The binder covers a largely hydrophobic face of Exodeoxyribonuclease I from Gammaproteobacteria, made of several β-strands and the loops at their edges. The binder is a nanobody, and residues are numbered sequentially along each chain, not by an antibody scheme. All structures and binding effects here are computed, not measured.

Target sequence: MSDKNKQPTFYIHDYETFGQRPALDRPAQFAGVRTDLDFNIIEEPLVVYCAPADDYLPQPEAVMITGITPQHALANGVNEAEFARQIHQAFNVPGTCILGYNNIRFDDEVSRNIFYRNFL

Starting nanobody: QVQLQESGGGLVQAGGSLRLSCATSTHNFSNYLFAWFRQAPGKEREFVAVLIGSGGSTDYANSVKNRFTISRDNAKNTVYLQMNSLKPEDTAVYYCAAKLPGSRLLDGFGRLNWGQGTQVTVSS

Predicted complex (target, then binder):
Amino acid sequence: MSDKNKQPTFYIHDYETFGQRPALDRPAQFAGVRTDLDFNIIEEPLVVYCAPADDYLPQPEAVMITGITPQHALANGVNEAEFARQIHQAFNVPGTCILGYNNIRFDDEVSRNIFYRNFL
Amino acid sequence: QVQLQESGGGLVQAGGSLRLSCATSTHNFSNYLFAWFRQAPGKEREFVAVLIGSGGSTDYANSVKNRFTISRDNAKNTVYLQMNSLKPEDTAVYYCAAKLPGSRLLDGFGRLNWGQGTQVTVSS
Repeated sequence: MSDKNKQPTFYIHDYETFGQRPALDRPAQFAGVRTDLDFNIIEEPLVVYCAPADDYLPQPEAVMITGITPQHALANGVNEAEFARQIHQAFNVPGTCILGYNNIRFDDEVSRNIFYRNFL
Repeated sequence: QVQLQESGGGLVQAGGSLRLSCATSTHNFSNYLFAWFRQAPGKEREFVAVLIGSGGSTDYANSVKNRFTISRDNAKNTVYLQMNSLKPEDTAVYYCAAKLPGSRLLDGFGRLNWGQGTQVTVSS
């Protein structure tokens, strides 16, 4: 039986955050692209902002580097629970090989912290 | 345009090792996605290995996992495929491929650029 829904795909992803400490600083944005094994894009990219929590103060250096202001993330983002849910859903598509873009160790740690905080 | 040139192919006995090289023509090497593919006669081209960015991810086809290692040398603008424990089934033309991503994922996800290929033949 050919199971086309289980064909391998790459999911290449990248976070921007409001600081460099994944356990303490909150995410600002996620971008993810799903490709076939020839690296052709096969679905609409996921681009989502995370609204910072009321009790979190973004690191000024991160805002300057990323260009993502907390005001922009509040206006255009979703809460962290919904942010984490969308990412978790993308990562759990059967046959997915998750790849980082520039800093996979940092990005993996960001994922672990938001999944932990949001019971995923 | 990035230009890619593979080298290091040849004839090797089963169980042996070989290292393929892929030299690139670009000065901004660290922002590239690099991949190896292979094609045996009469078969479709298949994915072998991928390396993304300067601190990014690697992954491998199941058939080569734990035997092949993709790596890069930024000083030499070269990507390598270390091939250990070679089997006759690994016989193919091996192609290096690259995409030029930008500094951010969404800025530079373009088409693969391909090298000309290098023959690897594994005798039993």

In the starting model, binder L33, F37, F47, V50 and K99 gather around target F39. In CDR3, L105 and F109 lie on the strands near target I12 and V33, while CDR2 runs along target C97 to Y101.

## Mutant 1: P101L

Swapping P101 in CDR3 for leucine raises predicted affinity. The proline has no stable partner, whereas the leucine rests against target Y101, plausibly burying more of that ring. CDR2 also gains backbone hydrogen bonds to target G100 and N103, though binder V50 leaves target F10 and binder L112 leaves target F39. P101L is carried forward.

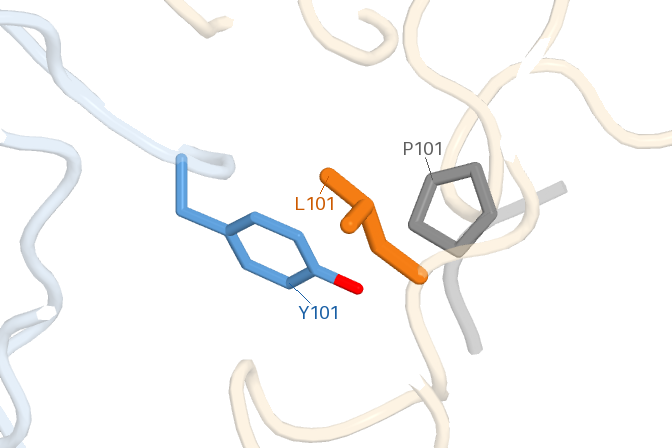
P101L beside target Y101, with the old side chain gray, the new one orange and the target blue. These views use one predicted model apiece and draw its polar contacts as dashes; a bond that most other predictions lack is treated as absent in the text.

## Mutant 2: I52Y

I52Y in CDR2 ranks far worse than the best design so far. The isoleucine fits among target I12, L99 and Y101, and with tyrosine the nanobody cannot be placed reliably. The larger ring probably does not fit this space.

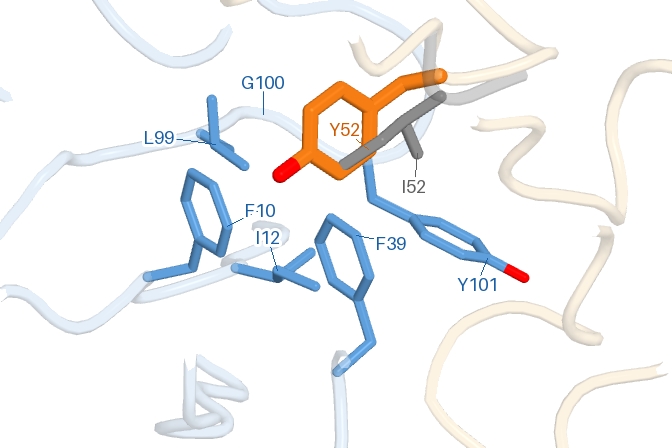
I52Y laid onto the earlier pose, near target I12, L99 and Y101.

## Mutant 3: I52Y, G55H, S57W, S103F

Together, I52Y, G55H, S57W and S103F are computed to be strongly unfavorable. No dependable complex emerges, so the new contacts are unknown. I52Y is already costly alone, which leaves the other swaps unjudged, though tryptophan could crowd the spot where binder S57 hydrogen-bonds to target G100.

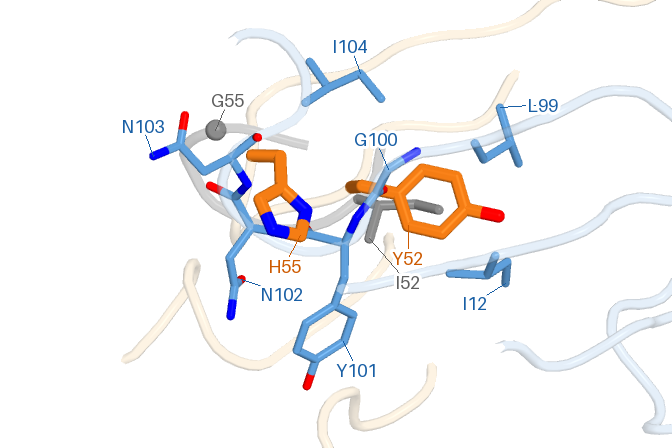
I52Y and G55H laid onto the earlier pose, with target I12 and L99 to I104.

## Mutant 4: F29L, S103P

With F29L in CDR1 and S103P in CDR3, the design ranks better, and both swaps are kept. Binder position 29 has no lasting target contact before or after, and P103 only grazes target Y101. Binder R104 even loses its salt bridge to target E16 and its hydrogen bond to target Q29. The contacts do not explain the gain; proline may stiffen the loop, but neither swap is tested alone.

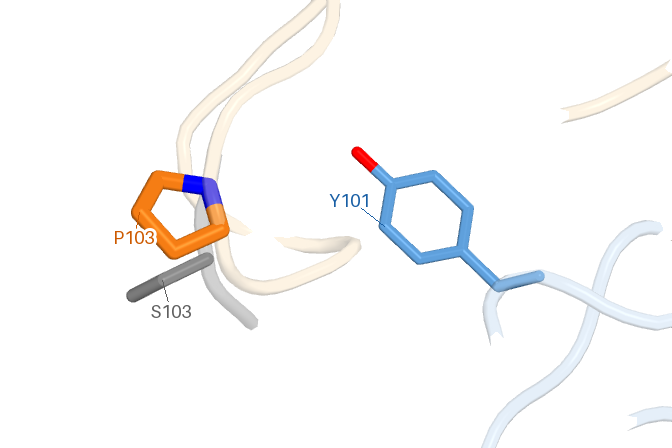
S103P next to target Y101.

## Mutant 5: I52V, F109L

Predicted affinity holds about level with I52V and F109L, and the pair is not adopted. Both smaller side chains lose target I12, and position 109 also loses target Y101. New contacts may compensate: binder A35 meets target F39, and binder S54 hydrogen-bonds to the backbone of target Y101 and N102.

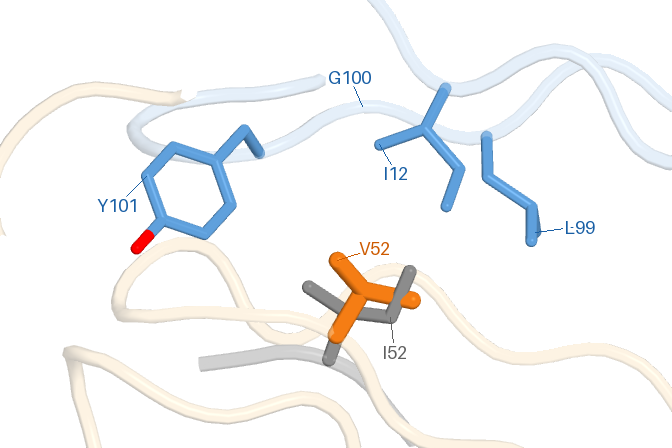
I52V among target I12, L99, G100 and Y101.

## Mutant 6: G56S, S57F, T58W, L112R

Combining G56S, S57F, T58W and L112R makes predicted affinity fall steeply, leaving no trustworthy placement. The CDR2 swaps add bulk along target L99 and its neighbors, and S57F removes a hydroxyl that bonds to the backbone of target G100. Crowding is a likely cause, but its effect cannot be separated from that of L112R, near target D38.

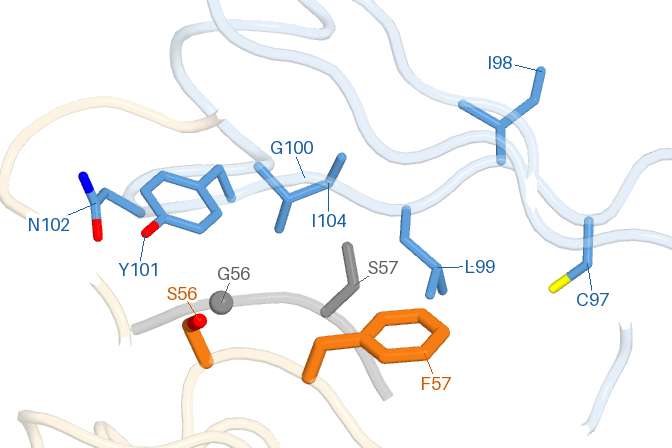
S57F and G56S with target C97 to N102 and I104.

## Mutant 7: L105F, F109I

The CDR3 pair L105F and F109I ranks worse. F105 reaches the same target residues as the leucine (I12 to D14, A31 to V33, and Y101), so the ring finds no new partner. I109 keeps target I41 but gives up I12 and Y101. Binder R104 gains salt bridges to target D14 and E16, which apparently do not offset the altered packing.

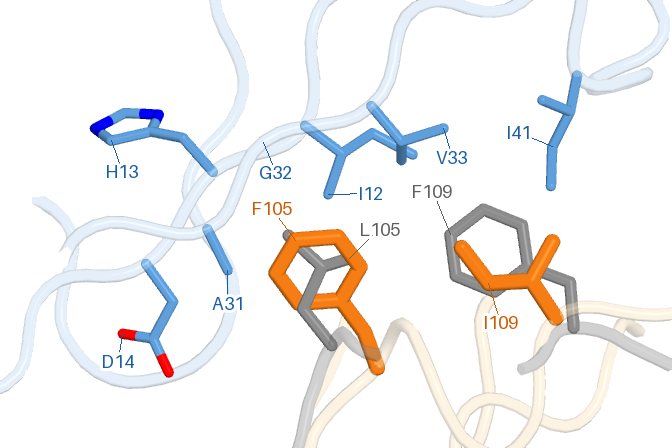
L105F and F109I with target I12 to D14, A31 to V33 and I41.

## Mutant 8: L105T, F109Y

L105T with F109Y is computed to be unfavorable. The short, polar threonine only skims the patch that leucine covers, and Y109 holds none of the phenylalanine's contacts with target I12, I41 and Y101. Binder R104 again forms salt bridges, suggesting that hydrophobic coverage matters more here than charge pairing.

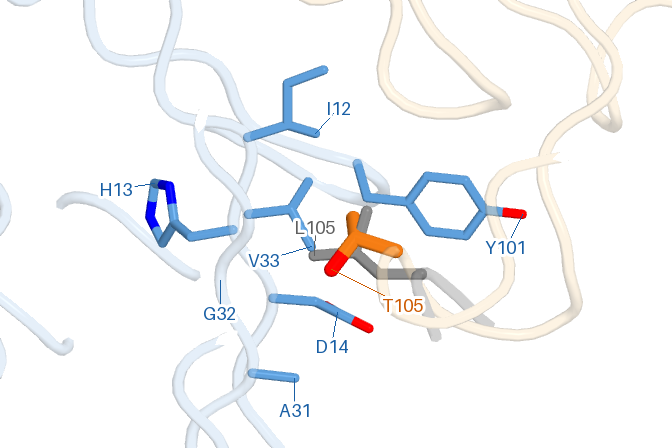
L105T over target I12 to D14, A31 to V33 and Y101.

## Mutant 9: A35K, D59E, R104A, L112P

The mutant carrying A35K, D59E, R104A and L112P ranks far worse, and its binding position is uncertain. Lysine may push a long, charged chain toward target F39, and proline may distort CDR3 where L112 meets target D38. D59E lengthens a side chain that lies on target C97. No single swap can be blamed.

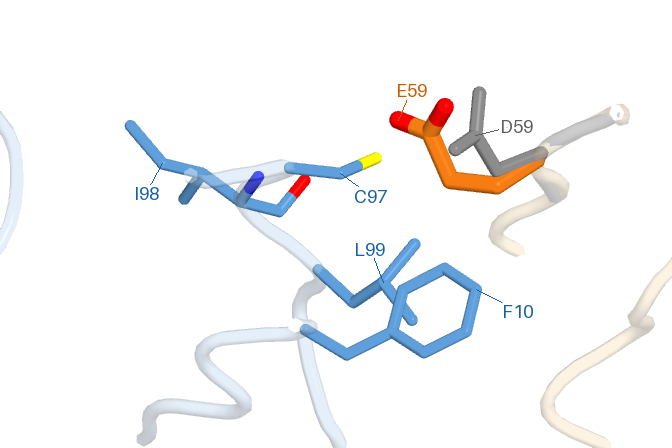
D59E laid onto the earlier pose, near target F10 and C97 to L99.

## Mutant 10: S30G, G55H, L106I, R111E

S30G, G55H, L106I and R111E together raise predicted affinity, and all join the best design so far. Where G55 only brushes the target, H55 makes a backbone-to-backbone hydrogen bond with target I104, so any benefit may lie in loop shape. I106 sits more loosely than leucine on target A31 and V47, and binder positions 30 and 111 make no steady contact. The gain belongs to the set as a whole.

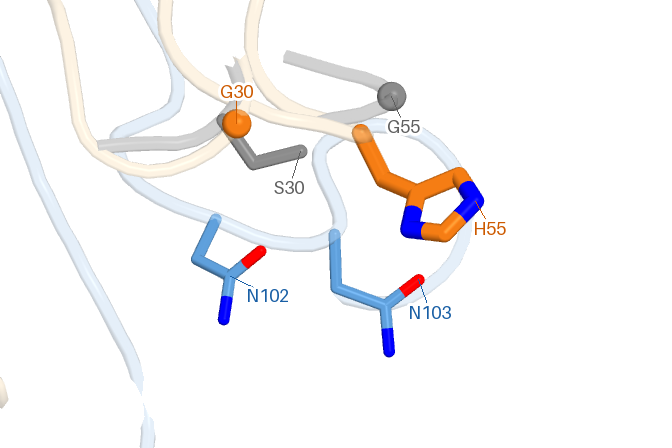
G55H and S30G, with target N102 and N103.

## Mutant 11: G56S

On its own, G56S is computed to be highly unfavorable. The glycine lies lightly against target G100 to N102 and I104, while the serine has no settled contact. Its neighbors H55 and S57 find other packing but lose their backbone pairing with target I104 and G100. Glycine may permit a turn that residues with side chains adopt poorly.

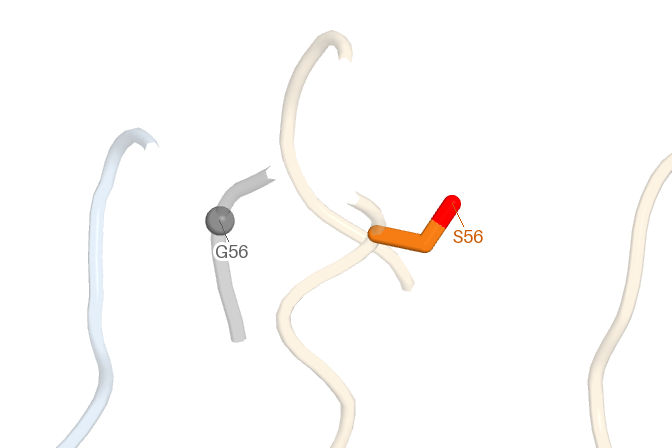
G56S with the old binder laid onto the new pose and no target residue close enough to draw.

## Mutant 12: I52V

Predicted affinity falls sharply with I52V alone. Valine, one carbon smaller, keeps target Y101 but loses L99, and the backbone pairing of binder S57 with target G100 disappears. Isoleucine may brace CDR2 against this strand. The same swap was part of the level result in mutant 5, so its cost seems to depend on the surrounding sequence.

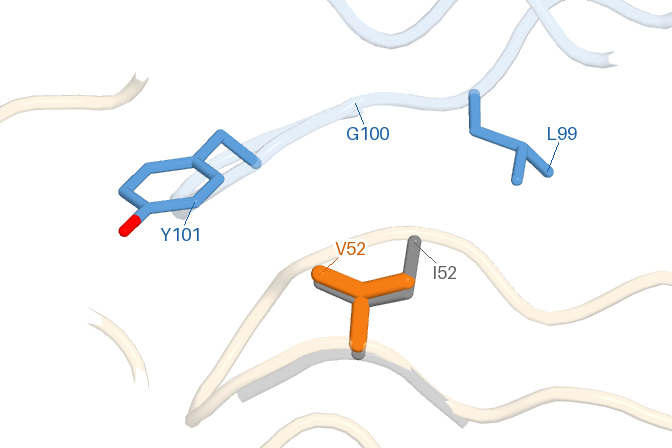
I52V beside target L99, G100 and Y101.

## Mutant 13: I52V, H55G, K99R, L100Y

I52V, H55G, K99R and L100Y rank worse as a group. V52 again loses target L99, and binder S57 its backbone pairing with target G100. R99 preserves the hydrogen bond to target F39 but not the packing, and Y100 finds no partner. G55 bonds to the backbone of target Y101 and N102 in place of I104, which may make the drop milder than with I52V alone.

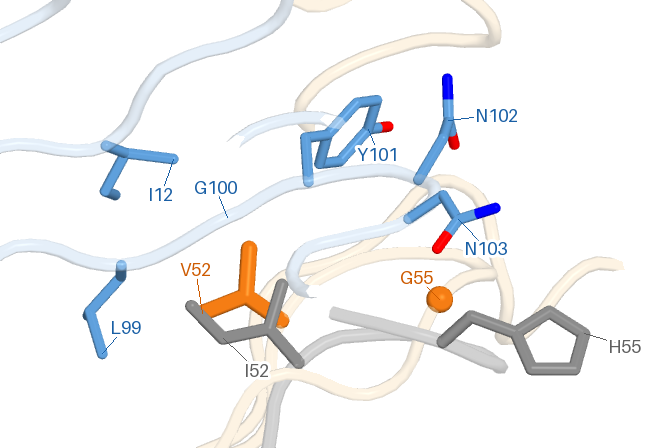
I52V and H55G with target I12 and L99 to N103.

## Mutant 14: L112I

L112I, near the end of CDR3, ranks far worse. Leucine leans on target D38, while isoleucine makes no persistent contact. Across the interface, CDR2 loses its backbone pairing with target G100 and I104. Branching closer to the backbone may shift how the whole nanobody sits, though the local contact alone does not explain so large a loss.

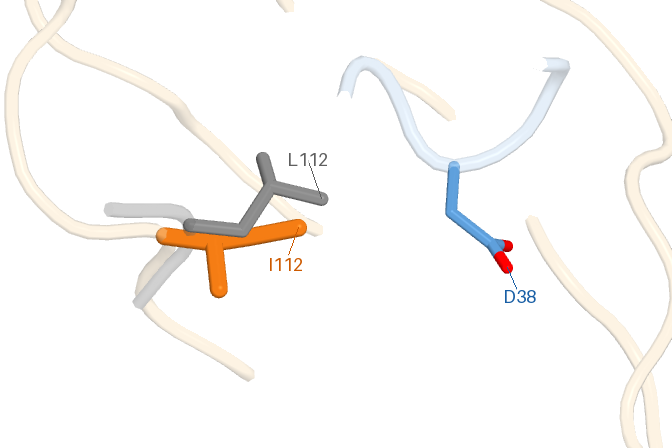
L112I near target D38.

## Mutant 15: L33Q, V50I, S57P, L112F

For L33Q, V50I, S57P and L112F, the computed effect is very unfavorable, and no convincing bound arrangement is found. Binder L33, V50 and L112 all touch the target loop at D38 and F39, so that region changes in both polarity and shape. Proline at 57 also lacks the amide hydrogen and hydroxyl that serine can offer target G100. Any of these could contribute.

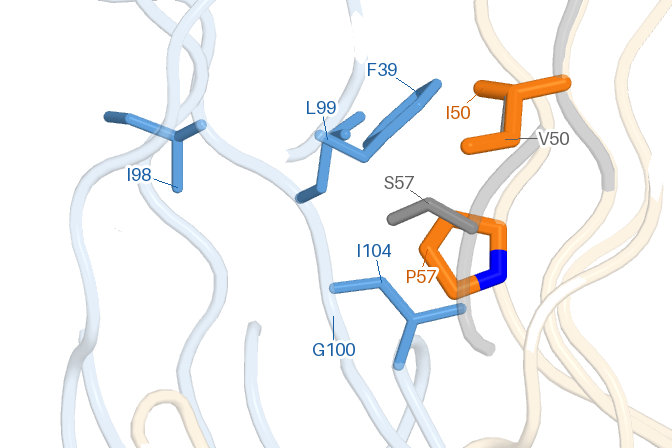
S57P and V50I laid onto the earlier pose, with target F39, I98 to G100 and I104.

## Mutant 16: G56F

G56F lowers predicted affinity. The ring only grazes target I104, and the flanking backbone bonds to target G100 and I104 vanish, as they do with serine. Binder V50 and I52 regain target F10 and I12, perhaps softening the loss. That such different side chains break the same bonds points to a need for glycine itself.

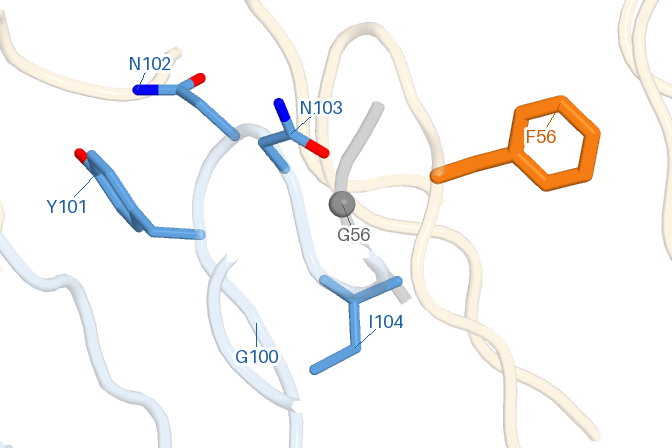
G56F alongside target G100 to I104.

## Mutant 17: A35I, S57R, D59R, L112N

With A35I, S57R, D59R and L112N, the design ranks far worse. I35 gains packing on target F39, and R59 adds target C97 and a hydrogen bond to the backbone of target I98. However, R57 trades target L99 and G100 for I104, N112 scarcely reaches target D38, and binder H55 loses its backbone bond. The added contacts seem unable to replace the original CDR2 fit.

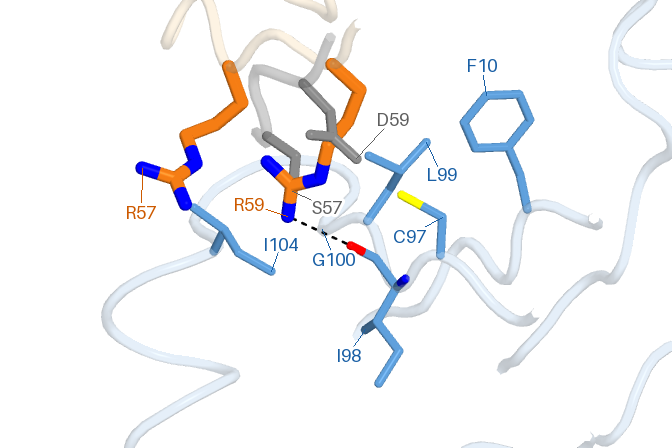
D59R and S57R with target F10, C97 to G100 and I104.

## The resulting design

Mutant 10 is the best overall, carrying F29L, S30G, G55H, P101L, S103P, L106I and R111E. It ranks far better than the start, and its interface is predicted with moderate confidence.

Final sequence: QVQLQESGGGLVQAGGSLRLSCATSTHNLGNYLFAWFRQAPGKEREFVAVLIGSHGSTDYANSVKNRFTISRDNAKNTVYLQMNSLKPEDTAVYYCAAKLLGPRLIDGFGELNWGQGTQVTVSS

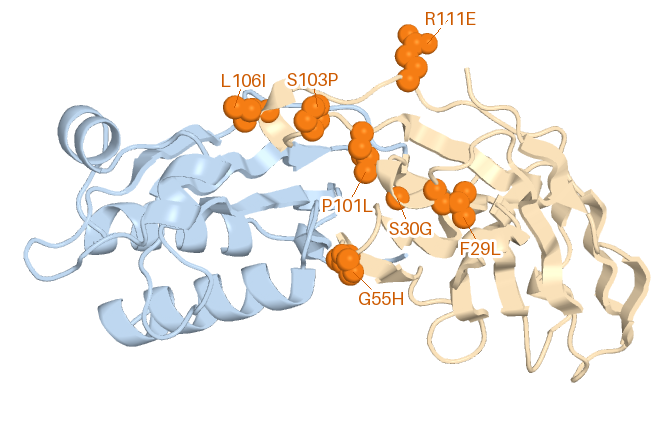
The final complex, with the target pale blue, the binder pale orange and side chains that differ from the start as orange spheres.

## What this target wants

The predictions favor hydrophobic side chains of the right size over the target's strands: binder L105 on the patch around target I12 and V33, F109 on target I12 and Y101, and L101 against target Y101. P101L is the only gain traced to a single swap. Target F39 stays surrounded by binder L33, F37, F47, V50 and K99, although none of these is tested alone, and leucine is preferred at binder 112, beside target D38.

In CDR2, the predictions favor backbone pairing with target G100 and I104, with isoleucine at binder 52, glycine at 56 and serine at 57, and H55 contributing through its backbone. They argue against tyrosine at 52 (and valine, in the final sequence), a side chain at 56, and isoleucine at 112. Combined swaps also suggest avoiding bulk or proline at 57, and not trading the packing at 105 and 109 for nearby salt bridges.